Editing a nanobody against nitrogen regulatory protein P-II

The target is nitrogen regulatory protein P-II from Gammaproteobacteria: MVELYPEKLLSIITNDSMQERLECMFKKYGVSGFTIIQASGEGSSGMASEMSGFDGNILVKVIVPESQLQVLLESVERKLRKGYHLTVFVSDVQVITPEKFNKKSR

The starting nanobody, numbered straight along its chain, is: QVQLVESGGGLVQAGGSLRLSCAASGFTLSSAYVRWYRQAPGKEREWVAAIDMSDGITYYADSVKGRFTISRDNAKNTVYLQMNSLKPEDTAVYYCNVDSDPDDPNAPDYWGQGTQVTVSA

Predicted structure:
Amino acid sequence: MVELYPEKLLSIITNDSMQERLECMFKKYGVSGFTIIQASGEGSSGMASEMSGFDGNILVKVIVPESQLQVLLESVERKLRKGYHLTVFVSDVQVITPEKFNKKSR
Amino acid sequence: QVQLVESGGGLVQAGGSLRLSCAASGFTLSSAYVRWYRQAPGKEREWVAAIDMSDGITYYADSVKGRFTISRDNAKNTVYLQMNSLKPEDTAVYYCNVDSDPDDPNAPDYWGQGTQVTVSA
Repeated sequence: MVELYPEKLLSIITNDSMQERLECMFKKYGVSGFTIIQASGEGSSGMASEMSGFDGNILVKVIVPESQLQVLLESVERKLRKGYHLTVFVSDVQVITPEKFNKKSR
Repeated sequence: QVQLVESGGGLVQAGGSLRLSCAASGFTLSSAYVRWYRQAPGKEREWVAAIDMSDGITYYADSVKGRFTISRDNAKNTVYLQMNSLKPEDTAVYYCNVDSDPDDPNAPDYWGQGTQVTVSA
């Protein structure tokens, strides 16, 4: 049986102008394994109406252990308090690569 | 010359209370994120609680929620961790961590030397 390893998935939907700021956040907290999906027909549905006009949207996904998730959530919450428009949610996931989380690097 | 000094650790029986202090000198905590971590022998360091010094918003690990309270005293440039209803599994060295600018990826964070908390059964 293939072993599965529990982790947390942090998902952030926001305007593409936030991409550099989120990448800086990931760098600050040592997160190197993230995926950014650019606004296409699939990732930009109703979100564009909130931003008014032609700005693209991004969906950012990062898989981290729970201990690292907490500092990221603090940072995201601080951005929300400063007025940045972010939709943030957390999912429980299971990954196929046990101790070697393939999105983490040393 | 930045310094963080933790204090208030010690030996206490289960069910007892301790108050830890993290006093900063050489800079002002007013915009920092201050976090408490703990590390038991042979275990990885774990996050315990956090406070955003700019607005006083606090966060707690589930294992301590309802028992521990993080607070600040801006006049004394100090953060406290009030630990009530202590359990043997709370035994650890407690460290104060200060993120001097949570919005700057290059801003340094600072660690105190740690203070030992031992909870006997």

All structures and outcomes here are computed predictions, not measurements.

1. How does binding shift, if at all, with D99Y, which replaces a CDR3 aspartate that forms a salt bridge with target K28 and a hydrogen bond with target Y29? Predicted binding shifts far downward. The variant has no reliable pose, probably because tyrosine removes the charge that pairs with the lysine and adds a bulky ring. The starting design remains the baseline, the best so far.

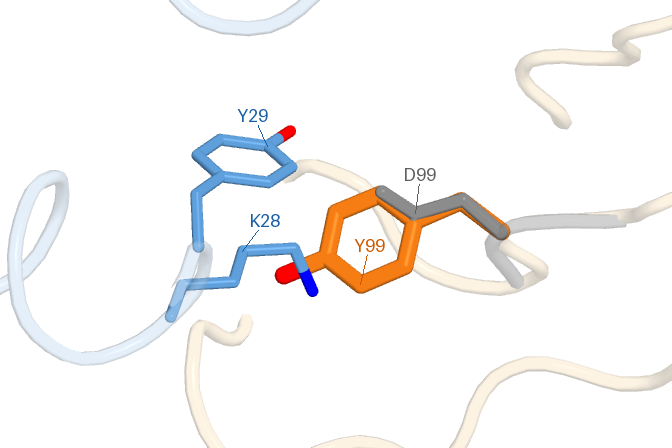
D99Y is laid onto the baseline pose beside target K28 and Y29, with the old side chain gray, the new one orange and target residues blue. Here and below, any dashes link polar atoms that lie close in one sampled model; the text counts only contacts that most of the models share.

2. With D109I, at a CDR3 aspartate that has no steady contact with the target, is binding tightened or loosened? Tightened, according to the prediction, and the edit joins the baseline. The isoleucine rests against target K28, Y29 and R106, while binder Y33 stops touching target R78. The gain likely comes from nonpolar contact with the tyrosine ring and the long carbon stems of the basic residues.

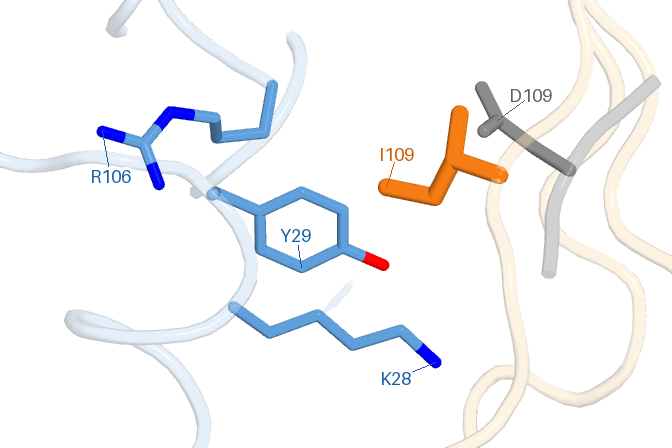
D109I is shown with target K28, Y29 and R106.

3. Is D52H a help, a hindrance or neither, given that this CDR2 aspartate forms salt bridges with target R78 and R81? A major hindrance to predicted binding, so the baseline stays. The nanobody can no longer be placed with confidence. In these surroundings, the larger, mostly neutral histidine may give up both charge pairs without finding a fit that repays them.

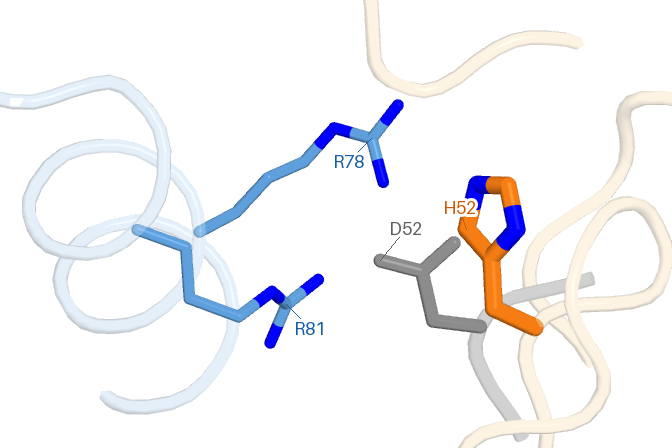
D52H is shown with target R78 and R81.

4. Which way does binding move with D101W, at a CDR3 aspartate that makes a backbone hydrogen bond with target K28? It moves downward in the prediction, and the edit is dropped. Tryptophan keeps the backbone bond, but binder I109 loses touch with target R106. The large ring may disturb the loop while adding no contact of its own.

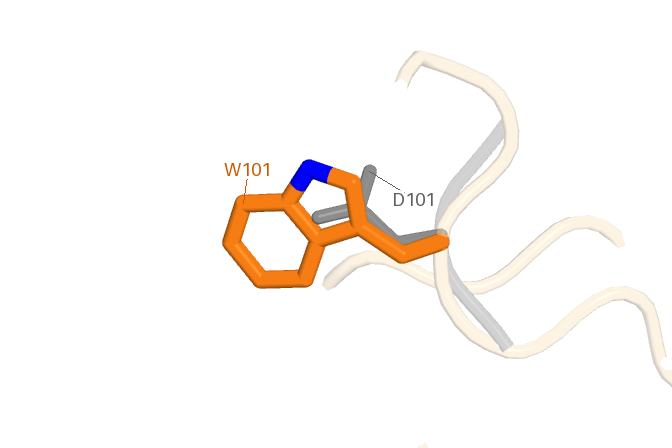
D101W is shown with no target residue near enough to draw.

5. Does I109V tighten or loosen binding, where the binder's isoleucine lies against target K28, Y29 and R106? It loosens modelled binding, so isoleucine stays. Valine, one carbon smaller, reaches only K28. This suggests that the position needs enough length to span the patch as well as nonpolar character.

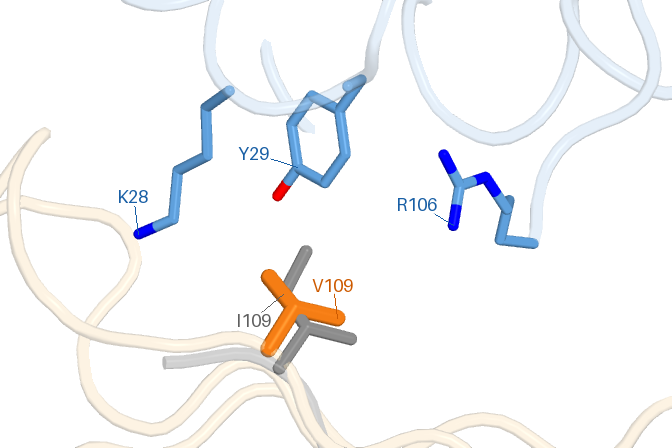
I109V appears beside target K28, Y29 and R106.

6. What is the verdict on D99R, which reverses the charge of the binder aspartate paired with target K28 and hydrogen-bonded to Y29? A severe hindrance, as computed, and the baseline is unchanged. No dependable pose emerges. Arginine would be expected to repel the lysine, though the similar result with neutral tyrosine suggests that losing the small acidic side chain is damaging in itself.

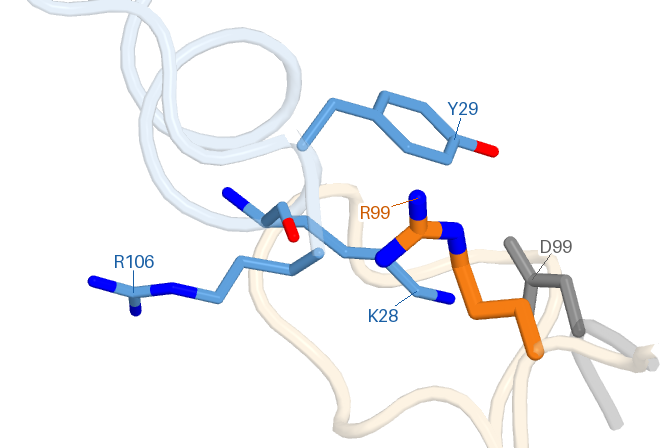
D99R is laid onto the baseline pose near target K28, Y29 and R106.

7. How does binding respond to D103L, at a CDR3 aspartate that forms salt bridges with target R78 and K82? Predicted binding falls steeply, and aspartate is retained. The variant's position on the target becomes uncertain. Leucine cannot pair with either positive charge, so the loop probably loses an anchor on this basic stretch of helix.

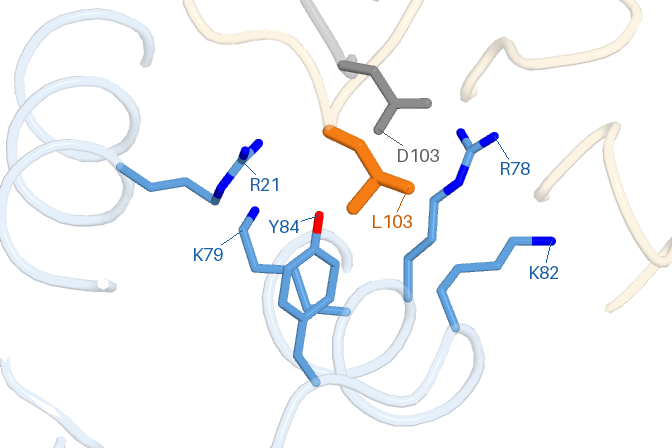
D103L is shown among target residues including R78, K79 and K82.

8. With R35Y, is binding tighter or looser, given that this CDR1 arginine touches target V71 and forms a salt bridge with E74? Looser, by the look of the prediction, so the edit is set aside. Tyrosine sits against target Y29 and V71 and hydrogen-bonds to Y29. Binder Y33 also regains contact with target R78, and binder A107 adds a backbone hydrogen bond with target K28. These additions apparently fail to make up for the lost salt bridge.

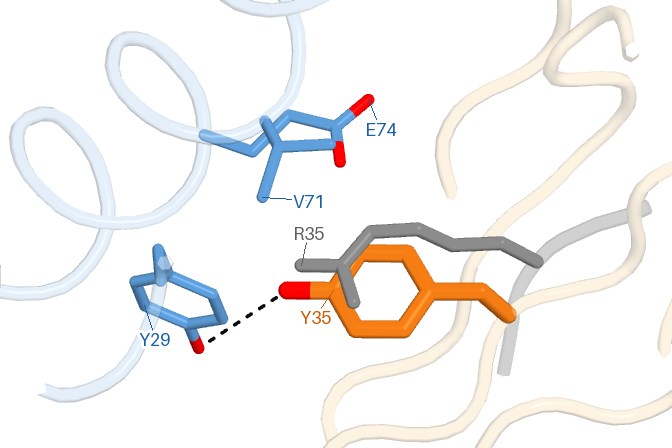
R35Y is shown with target Y29, V71 and E74.

9. Does Y33A help, hinder or do neither, when this CDR1 tyrosine leans on target E74 in the baseline? It helps predicted binding, and the baseline now carries Y33A+D109I. Alanine makes no lasting contact with the target, so the contacts do not explain the gain. One possibility is that removing the ring relieves crowding near the target helix.

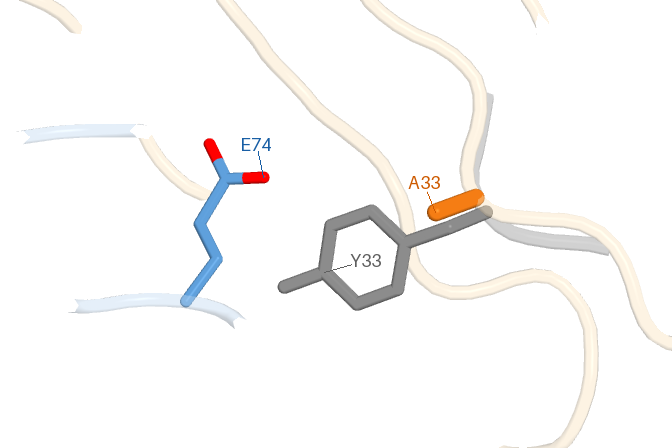
Y33A is shown beside target E74.

10. How does binding shift with D52H on this new baseline, where the binder's aspartate still pairs with target R78 and R81? It shifts upward in the prediction, making Y33A+D52H+D109I the baseline. Histidine both presses against and hydrogen-bonds to target E74 and R78. Binder D55 picks up a salt bridge with R78, binder R35 adds packing against E74, and binder W47 gains a backbone hydrogen bond with target S67, although binder Y59 loses its hydrogen bond to R81. Only Y33A separates this variant from the third, so the effect of histidine depends on binder position 33. Plausibly, alanine leaves room that the tyrosine ring would occupy.

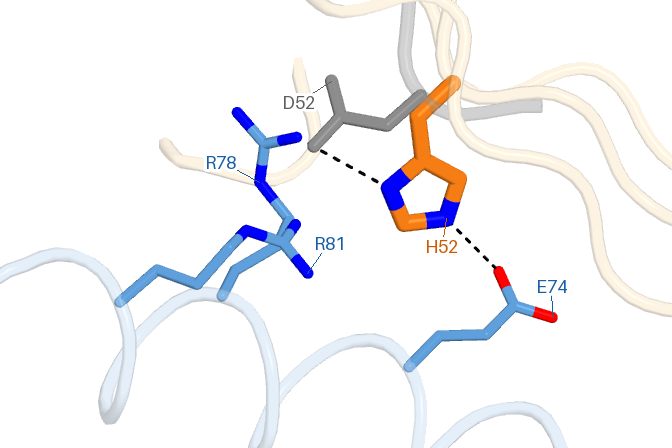
D52H is shown with target E74, R78 and R81.

11. Is binding tightened or loosened by R35W, where the binder's arginine lies against target V71 and E74 and pairs with the latter's charge? Greatly loosened, as modelled, so arginine stays. Tryptophan contacts target Y29 and V71 and hydrogen-bonds to E74, but binder W47 loses its hold on target S67 and its hydrogen bond to E74. As with tyrosine, an aromatic ring seems a poor substitute for the salt bridge, and this larger one may also displace its neighbor.

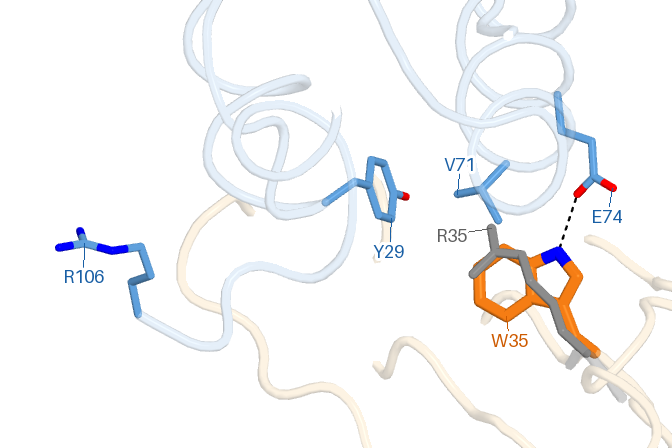
R35W appears with target Y29, V71, E74 and R106.

12. Would you call P102E a help or a hindrance, given that this CDR3 proline rests against target R78? A large hindrance in the prediction, and it is not kept. Glutamate does form a salt bridge with R78, but binder D55 loses its bridge to target R81, and binder W47 comes away from target S67. Proline's rigidity may hold the loop in a shape that the wider interface relies on.

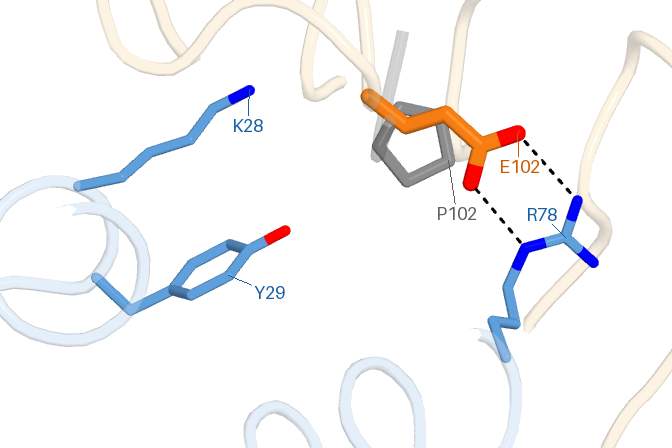
P102E is shown with target K28, Y29 and R78.

13. Does binding move up or down with I57D, at a CDR2 isoleucine that lies along target R81? Computed binding moves down, and the baseline stands. Aspartate forms salt bridges with target R78 and R81. However, binder W47 loses its backbone bond with target S67, and binder Y59 and P102 no longer pack against target E77 and R78, respectively. The new charge pairs may pull the nanobody away from a closer overall fit.

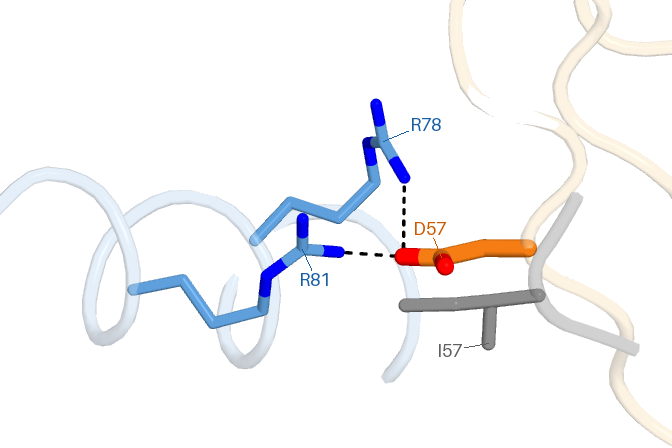
I57D is shown with target R78 and R81.

14. With D99F, is binding strengthened or weakened, where the binder's aspartate still holds target K28 by charge and Y29 by a hydrogen bond? Sharply weakened, the prediction says, and the edit is discarded. The variant has no convincing placement on the target. Phenylalanine can make neither polar interaction, and together with tyrosine and arginine it points to a need for a compact acidic residue here.

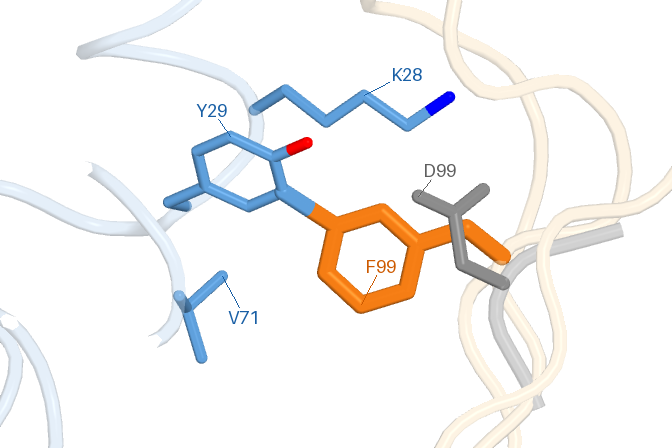
D99F appears beside target K28, Y29 and V71.

15. Is A107I useful, harmful or neither, at a CDR3 alanine that only grazes target K28? Very harmful to predicted binding, so alanine remains. Isoleucine still hardly reaches the lysine, and binder D55 loses its salt bridge with target R78. The local contacts do not account for so large a drop, though a branched side chain might alter the loop's shape.

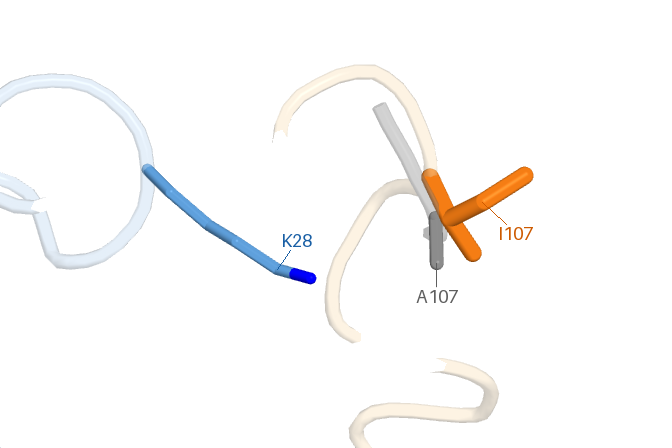
A107I is shown beside target K28.

16. What happens to binding with Y59G, at a CDR2 tyrosine that sits against target E74 and E77 and hydrogen-bonds to E77? It drops a long way in the prediction, leaving the baseline as it is. Glycine keeps no stable contact, and binder W47 loses its interactions with target S67 and its hydrogen bond to E74. The tyrosine probably both grips the helix and supports the neighboring framework contacts.

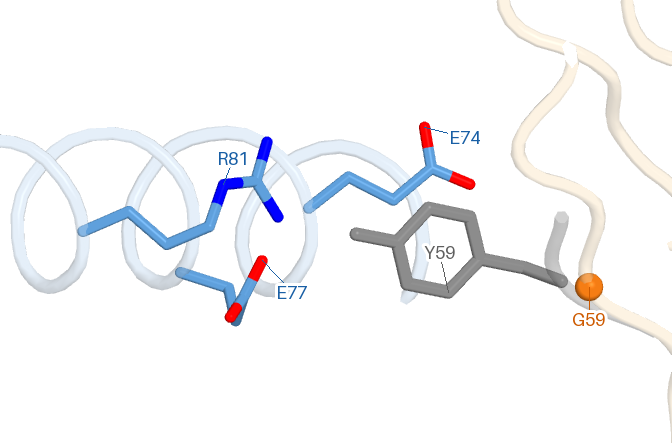
Y59G is shown with target E74, E77 and R81.

The best design overall is Y33A+D52H+D109I, which has a confidently modelled interface and is predicted to bind far better than the start: QVQLVESGGGLVQAGGSLRLSCAASGFTLSSAAVRWYRQAPGKEREWVAAIHMSDGITYYADSVKGRFTISRDNAKNTVYLQMNSLKPEDTAVYYCNVDSDPDDPNAPIYWGQGTQVTVSA

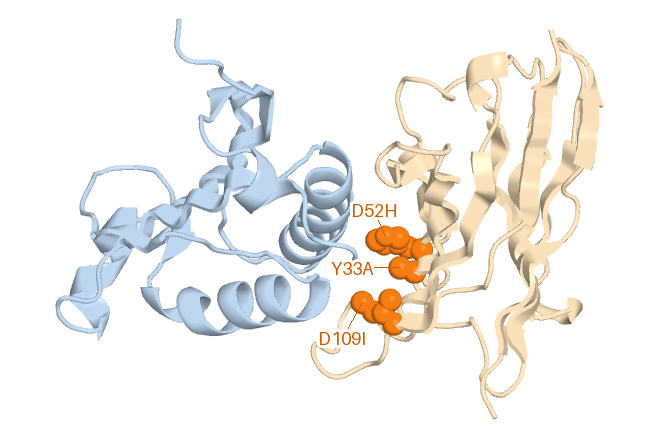
The whole final complex shows the target in pale blue and the binder in pale orange, with side chains that differ from the start as orange spheres.

So what does this target want from a binder? The predictions favor well-placed opposite charges: binder D99 for target K28, binder D103 for target R78 and K82, and binder R35 for target E74. Binder D55 and W47 also contribute contacts, though neither is edited here.

Around those charges, the predictions favor close packing. On the binder, that means isoleucine at 109 against target K28 and Y29, isoleucine at 57 against target R81, proline at 102 against target R78, and tyrosine at 59 against target E74 and E77. Small alanines suit binder positions 33 and 107, and histidine suits 52 once 33 is alanine.

They disfavor trading the salt bridges of binder positions 35, 99 and 103 for aromatic or nonpolar side chains, reversing the charge at 99, trimming 59 or 109, and adding bulk at 101 or 107. Even a new salt bridge, as at 57 or 102, is disfavored when it comes at the cost of contacts elsewhere in the interface.